# Recognition of a PqqD family protein by a minibinder

The starting design was a 73-residue minibinder that lay against its target, a PqqD family protein from Bacteroidota, with two helices, a long loop and a short strand. All structures and outcomes described here were computed, and none was measured in an experiment.

Target sequence: MAKFIRKNETISGQLNDDLVMVDIEKGSYFSLNSVATRIWELLENPLSPESLYDALLAEYDVTPEQCRTEVNEYLEKMKELGLIQVVV

Starting binder: SELSAEARARRKARLEEILAAPPPRPRNEPRKGLAAVYEYYPGDGYDESEEEREAFHEAVRRLAREELRRLSQ

Predicted structure:
């Protein structure tokens, strides 16, 4: 069962409601909105997608189907960007 | 965390490059959805207000200056 964790290779800080992130080695910059930032905070420790669904369903007014779609797309995108990694 | 002298120098050089870089632009238009992530780079991309671009650039530079200060201690 796959878990995900954020990588510790970025520096980050707030800009209004968004999180600004810098990958120093690549010279890449990112912005995460408030919900994306919340998922990033949760991934400080390894979590499964199901644990992320449960956390978001408790905090936001979304259907389970929308939540699964959004979390899975987020995880795929963040992995593609090199910001999170899979933990076996 | 302790870095080798070579790794520290490389990280410092990268941060100095970031501080000298022109204001970045979003790579793609913002995705509509609950959890949005935007990637930025110099060059062609999604146009945004000059104020938003400048604020993002200053945030990036502020983070880079803070990390440089940390590496100097």
């Amino acid at each position: 069962m796959a878990k995900f964790i954020r990588k510790n290779e970025t520096i980050s800080g707030q800009l209004n409601d968004d999180l600004v992130m810098v990958d120093i080695e690549k010279g890449s910059y990112f912005s995460l909105n408030s919900v994306a930032t919340r998922i990033w905070e949760l991934l400080e420790n390894p979590l499964s997608p199901e644990s992320l669904y449960d956390a978001l369903l408790a905090e936001y007014d979304v259907t389970p189907e929308q939540c699964r779609t959004e979390v899975n797309e987020y995880l795929e995108k963040m992995k593609e960007l090199g910001l999170i990694q899979v933990v076996v | 965390s302790e870095l080798s002298a070579e790794a520290r120098a490389r990280r410092k050089a990268r941060l100095e490059e970031i501080l000298a870089a022109p204001p970045p632009r979003p790579r793609n238009e913002p995705r509509k959805g609950l959890a949005a992530v935007y990637e930025y780079y110099p060059g062609d991309g999604y146009d945004e207000s000059e104020e938003e671009r400048e604020a993002f650039h200053e945030a990036v530079r502020r983070l880079a200056r803070e990390e440089l200060r940390r590496l100097s201690q």

The binder's strand paired with the target's, Tyr38 and Tyr40 forming backbone hydrogen bonds with target Ser31 and Tyr29. Just before the strand, binder Leu34, Ala35 and Ala36 ran past target Asn33 and the neighbouring helices. The binder's first helix rested on target Ile24, while its second laid Phe56, Ala59, Val60 and Leu63 across the target's sheet. Each trial introduced mutations into the parent, the best design up to that point.

## The face of the sheet

In trial 1, changing isoleucine 18 to arginine and phenylalanine 56 to leucine was predicted to diminish binding greatly. Binder Phe56 had covered target Val20, Tyr29 and Phe30, whereas leucine reached only Val20. Arg18 gave up nonpolar contact with target Ile24 and Tyr29 for a hydrogen bond to the Ile24 backbone and contact with Gly27. Both mutations withdrew from aromatic surface, a plausible source of the loss.

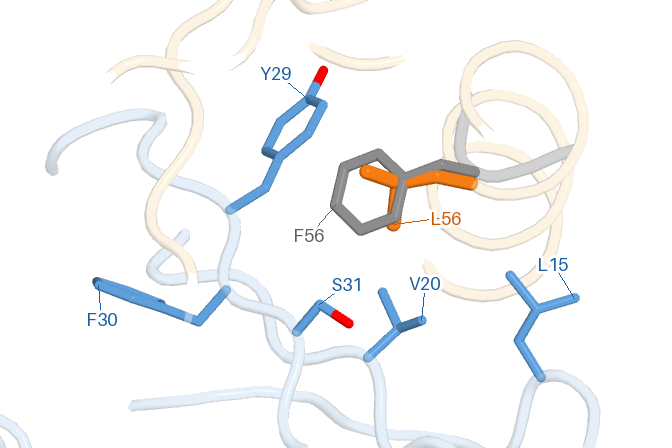
Phenylalanine 56 to leucine beside target Val20, Tyr29 and Phe30, with the old side chain gray, the new one orange and target residues blue. Each close-up shows one of several predicted models, with close polar atoms joined by dashes; the text counts only contacts that most of the models share.

Trial 2, glutamate 39 to tryptophan with phenylalanine 56 to tryptophan, came out behind in the prediction. Trp39 only grazed target Phe30, and Trp56 kept Val20 and Tyr29 but lost Phe30. Binder Ala55, Ala59 and Val60 also shed contacts, suggesting that the larger ring disturbed the seating of the second helix.

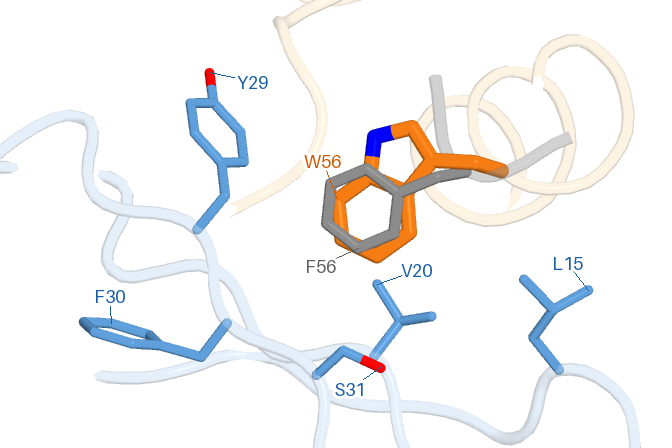
Phenylalanine 56 to tryptophan among target Leu15, Val20, Tyr29 and Phe30.

Glycine 33 to serine accompanied phenylalanine 56 to leucine in trial 3, and the pair was expected to reduce affinity sharply. Serine, like glycine, merely brushed target Asn33 and Glu70. Leu56 again left target Tyr29 and Phe30, making the missing phenyl ring the likelier cause.

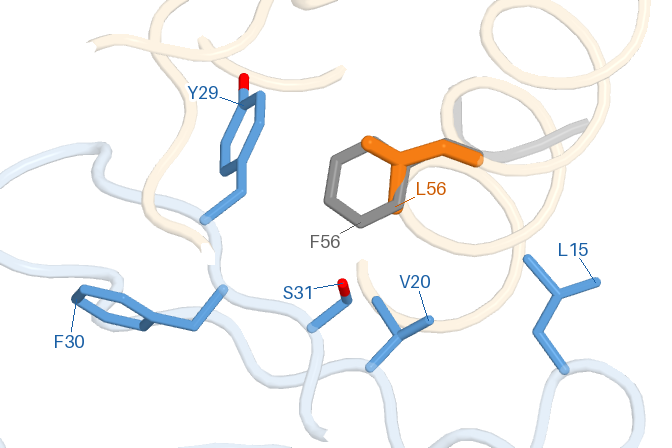
Phenylalanine 56 to leucine, with target Val20, Tyr29, Phe30 and Ser31.

## The loop and the target's helices

Trial 4 changed glycine 33 to lysine and valine 37 to glutamate, leaving a design far less likely to bind, by the model. Binder Val37 had nestled among target Leu32, Tyr74 and Met78, a hydrophobic setting ill suited to a carboxylate, and glutamate found no lasting partner. Although the Lys33 backbone bonded to target Tyr74, the binder shifted and lost contacts in its loop and first helix.

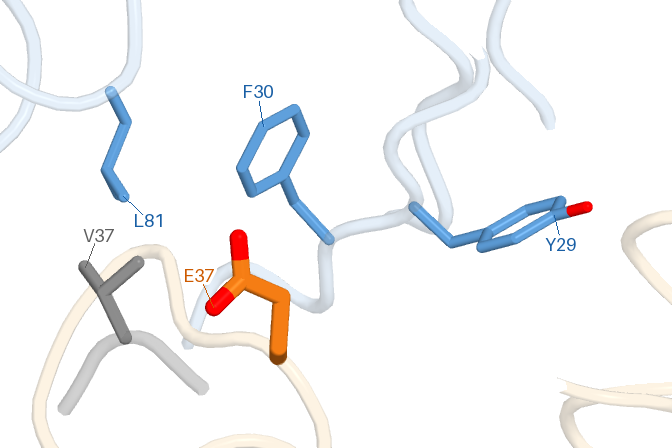
Valine 37 to glutamate near target Tyr29, Phe30 and Leu81, with the parent overlaid on the new pose.

Arginine 14 to lysine and alanine 35 to glutamine, in trial 5, were predicted to diminish binding. Lysine preserved the charge and the contact with target Ile24, but not arginine's salt bridge and hydrogen bond to target Glu25. Gln35 lost alanine's hold on target Val35 and Ala36, perhaps because an amide matched those nonpolar side chains poorly.

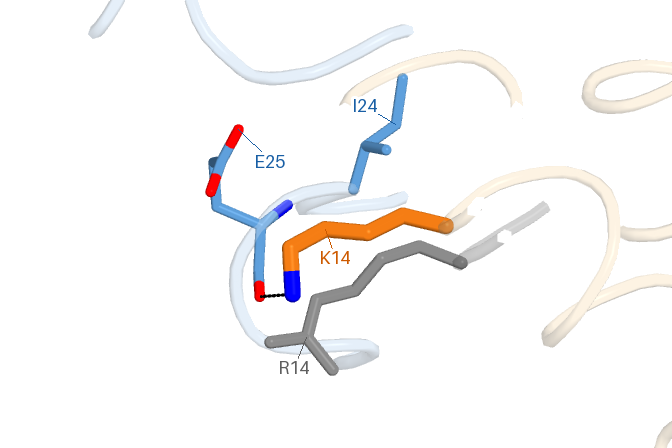
Arginine 14 to lysine next to target Ile24 and Glu25.

In trial 6, alanine 35 to isoleucine and valine 37 to isoleucine were predicted to boost binding, and this design became the parent. Binder Ile35 retained target Val35 and Ala36, extended to Ile39, Glu70, Val71 and Tyr74, and bonded to Glu70 through its backbone. It appeared to fill a largely hydrophobic space between the target's helices. Ile37 exchanged target Met78 for Phe30, and binder Glu39 gained a salt bridge to target Lys77. Neither mutation was tested alone.

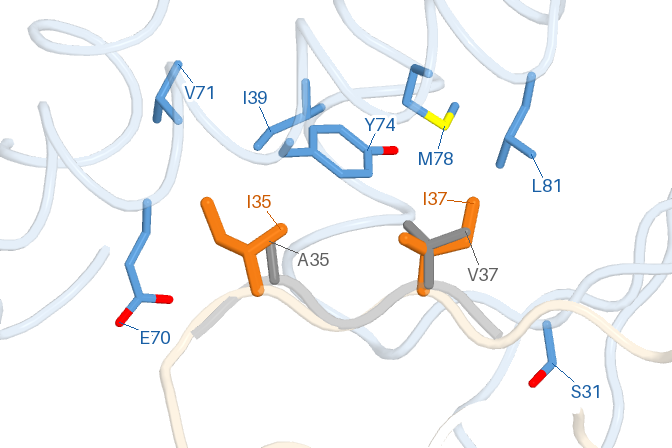
Alanine 35 and valine 37 to isoleucine, amid target Ile39, Glu70, Val71, Tyr74 and Met78.

Trial 7 combined arginine 31 to methionine with glycine 33 to proline and came out far behind in the prediction. Methionine could not replace the salt bridge from binder Arg31 to target Glu73. Proline scarcely met the target, though its rigid backbone may have strained the loop.

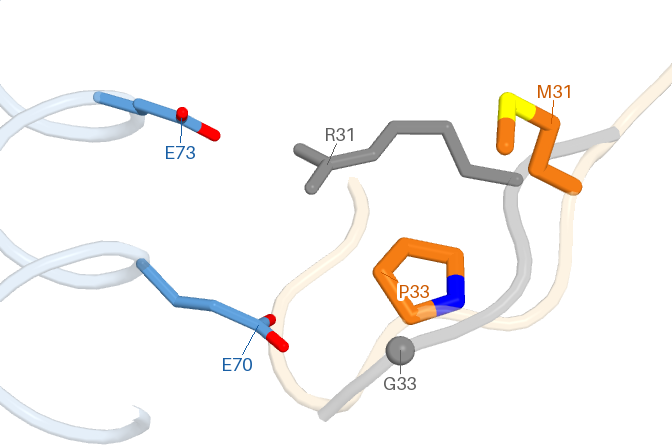
Glycine 33 to proline and arginine 31 to methionine, near target Glu70 and Glu73.

## The rim and the approach to the strand

Alanine 21 to threonine and glutamate 67 to methionine were expected to reduce affinity in trial 8. Position 21 lost a faint contact with target Tyr29, while Met67 lay against target Ile11 as glutamate had. These local changes explained little. Farther off, despite some new contacts, binder Ile18 left target Tyr29, and binder Ala59 and Leu63 left target Val20.

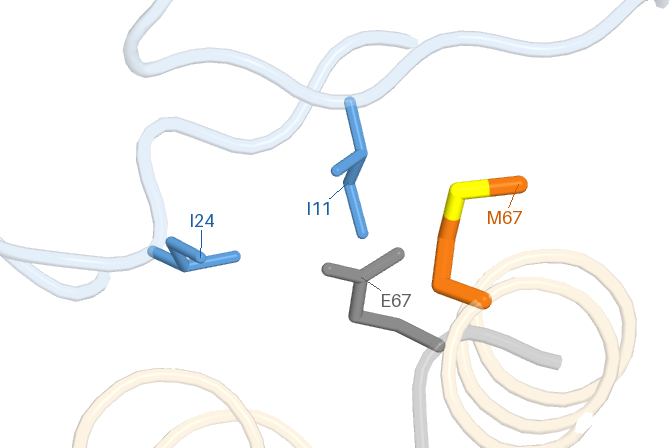
Glutamate 67 to methionine, with target Ile11 and Ile24.

With leucine 34 to arginine and isoleucine 37 to valine, the design in trial 9 was less likely to bind, by the model. Arg34 kept its backbone hydrogen bonds and reached the backbone of target Asp61, but lost target Val35. Val37 returned from target Phe30 to Met78. The bond from binder Ile35 to target Glu70 disappeared, as did the salt bridge to target Lys77.

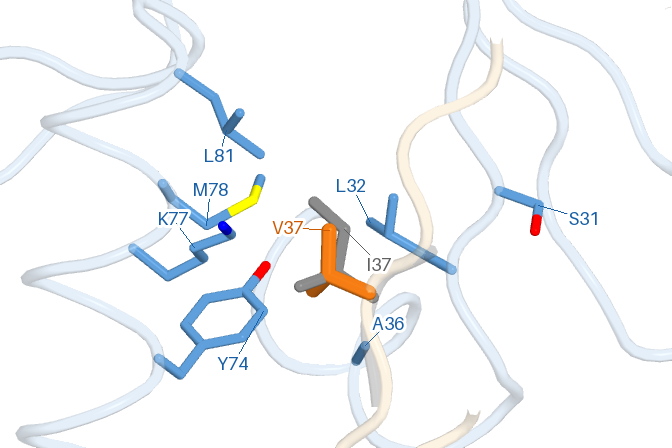
Isoleucine 37 to valine among target Leu32, Tyr74 and Met78.

Trial 10 paired leucine 34 to arginine with isoleucine 35 to alanine, and was predicted to diminish binding severely. Ala35 made no stable contact, Arg34 only skimmed target Asn33, and binder Ile37 slipped off target Tyr74. Since Arg34 had stayed anchored in trial 9, the comparison suggested that Ile35 secured the loop and mattered more than Ile37.

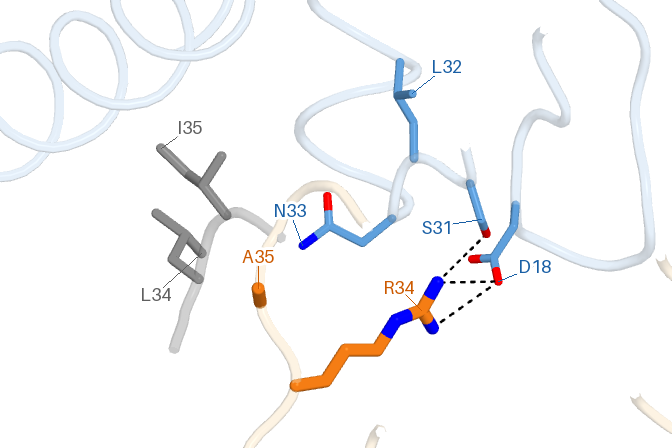
Isoleucine 35 to alanine and leucine 34 to arginine near target Leu32 and Asn33, with the parent overlaid on the new pose.

In trial 11, isoleucine 18 to phenylalanine and alanine 36 to threonine fell far behind the parent in the prediction. Both added contacts, Phe18 with target Val22 and Gly27, and Thr36 through a further hydrogen bond to target Asn33. However, binder Ile37 and Phe56 both parted from target Phe30, so the added bulk may have spoiled the fit elsewhere.

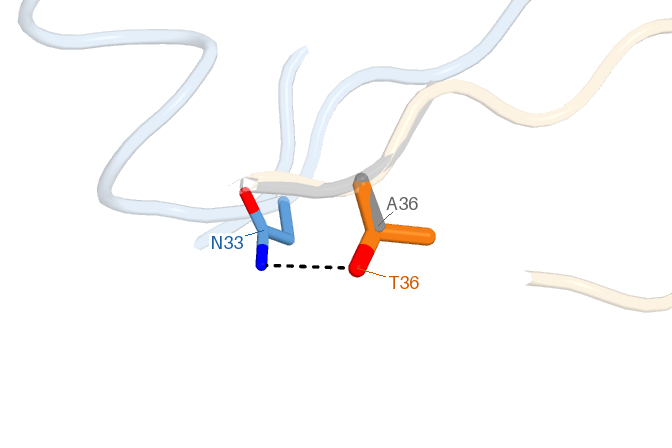
Alanine 36 to threonine beside target Asn33.

Tyrosine 38 to serine and glutamate 67 to isoleucine, in trial 12, were expected to reduce affinity greatly. Ser38 maintained the backbone pairing with target Ser31, and Ile67 still met target Ile11. Binder Ile18 lost target Ile24, and binder Arg62 its bond to the backbone of target Gln14, but the mutated sites themselves offered no clear explanation.

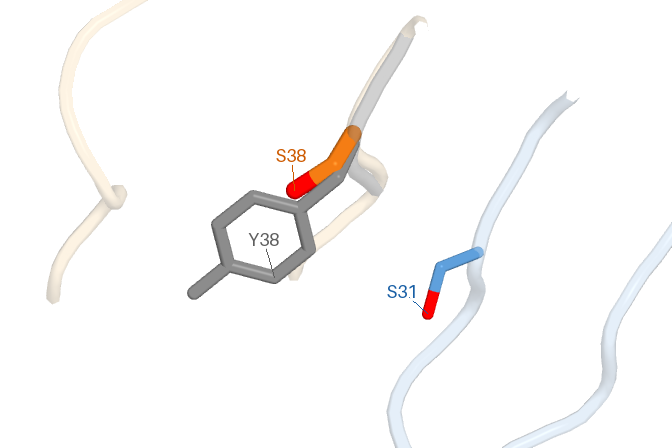
Tyrosine 38 to serine opposite target Ser31.

Trial 13 changed leucine 34 to alanine and isoleucine 35 to serine, making binding much less likely, by the model. Ala34 came away from the target, and Ser35 retained only a glancing contact with target Asn33. Their backbone hydrogen bonds vanished as well, implying that the larger hydrophobic side chains had held the main chain in position.

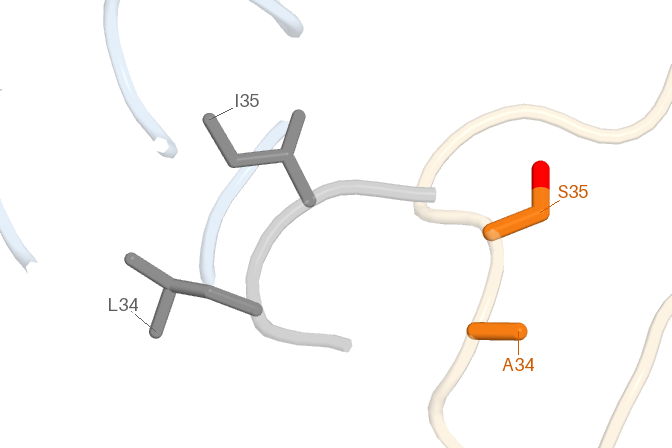
Isoleucine 35 to serine and leucine 34 to alanine, with the parent overlaid on the new pose.

Leucine 34 to arginine with tyrosine 38 to lysine came out behind in the prediction for trial 14. As in trial 9, Arg34 traded target Val35 for a bond to the backbone of target Asp61, possibly a poor exchange. Lys38 stayed paired with target Ser31, while binder Ile37 lost target Phe30 and binder Phe56 lost target Leu15.

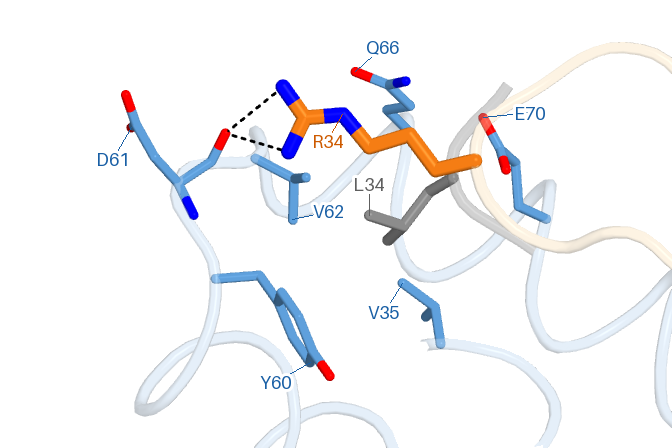
Leucine 34 to arginine among target Val35, Asp61, Val62 and Glu70.

## The flanking helices and the paired strand

In trial 15, arginine 14 to tyrosine and leucine 63 to threonine were predicted to diminish binding substantially. Tyr14 kept target Ile24 and added Glu25. Binder Leu63 had spanned target Ile11, Ser12, Gly13 and Val20, but threonine fell short of the latter two. Glycine leaves a low spot on a sheet, which the longer, nonpolar leucine probably filled better.

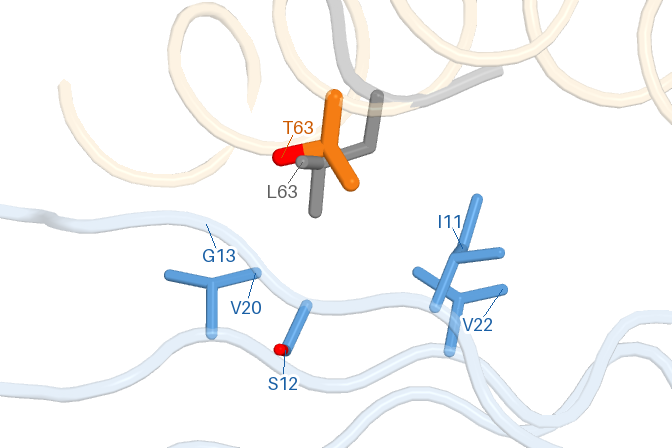
Leucine 63 to threonine over target Ile11, Ser12, Gly13 and Val20.

Trial 16, proline 24 to glutamate with alanine 36 to threonine, was expected to reduce affinity by a wide margin. Glu24 abandoned proline's contact with the ring of target Tyr29. Thr36 again added a bond to target Asn33, and binder Phe56 again lost target Leu15 and Phe30. This repeat of trial 11 hinted that a branched residue at position 36 unsettled the interface, although threonine was never tried alone.

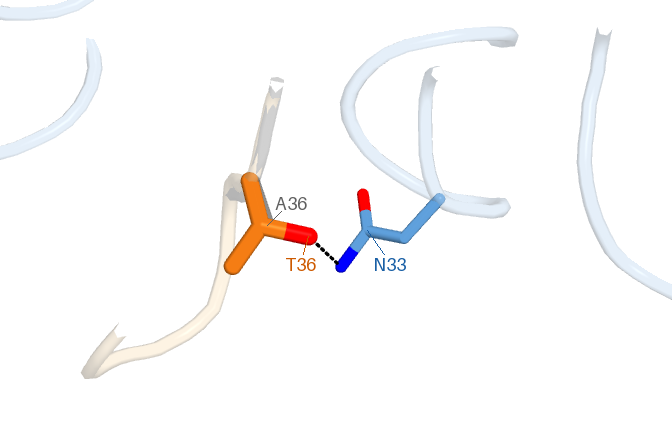
Alanine 36 to threonine, shown with target Asn33.

Tyrosine 38 to arginine and tyrosine 41 to glycine came out ahead in the prediction for trial 17, and both were carried into the new parent. Arg38 made the same backbone bond to target Ser31, and position 41 had no persistent target contact before or after. The contacts did not explain the gain or show which mutation supplied it.

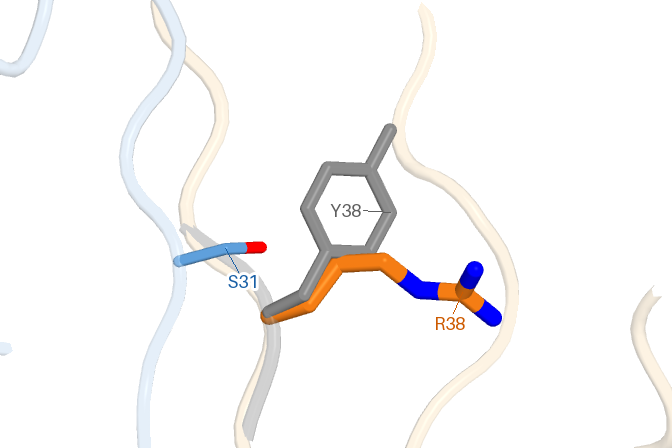
Tyrosine 38 to arginine opposite target Ser31.

In trial 18, glycine 33 to serine and glutamate 39 to valine left predicted binding essentially unchanged, and the parent was retained. Ser33 stayed at the fringe of the interface. Valine lay against target Phe30 and Leu81 just as glutamate had, and this parent had no salt bridge there to lose. The apparent tolerance of Ser33 also pointed to Leu56 as the cause of the loss in trial 3.

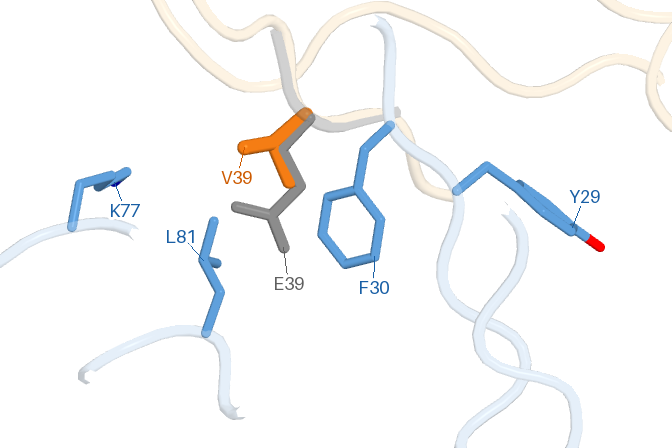
Glutamate 39 to valine near target Phe30, Lys77 and Leu81.

## The interface as a whole

The best design came from trial 17 and carried Ile35, Ile37, Arg38 and Gly41. It came out far ahead of the starting design in the prediction, and its interface was modelled with confidence.

Final binder: SELSAEARARRKARLEEILAAPPPRPRNEPRKGLIAIREYGPGDGYDESEEEREAFHEAVRRLAREELRRLSQ

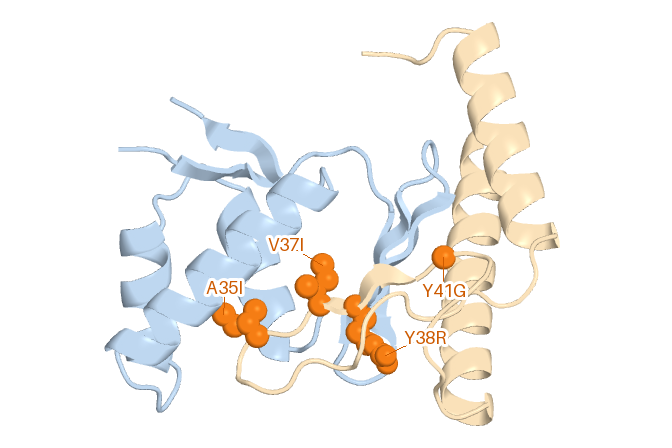
The final complex, with the target pale blue, the binder pale orange and the side chains that differ from the start as orange spheres.

The predictions favored a binder that paired a strand with target Tyr29 and Ser31 and anchored the preceding loop with aliphatic side chains. Binder Leu34, Ile37 and above all Ile35 served this purpose, covering the surface around target Val35, Ile39 and Tyr74. On the target's sheet, the preferred designs kept binder Phe56 against Val20, Tyr29 and Phe30, and binder Leu63 over Gly13. They also retained a small binder Ala36, binder Arg31 opposite target Glu73, and binder Arg14, Ile18 and Pro24 around target Ile24 and Tyr29. Arg38 and Gly41 were favored as a pair, while binder position 39 accepted glutamate or valine.

Because mutations came in pairs, the cautions for individual binder positions remained inferences. The predictions argued against small or polar residues at 34 and 35, a negative charge at 37, leucine or tryptophan at 56, and threonine at 36 or 63. Extra hydrogen bonds repeatedly failed to raise predicted affinity when hydrophobic contacts were lost alongside them.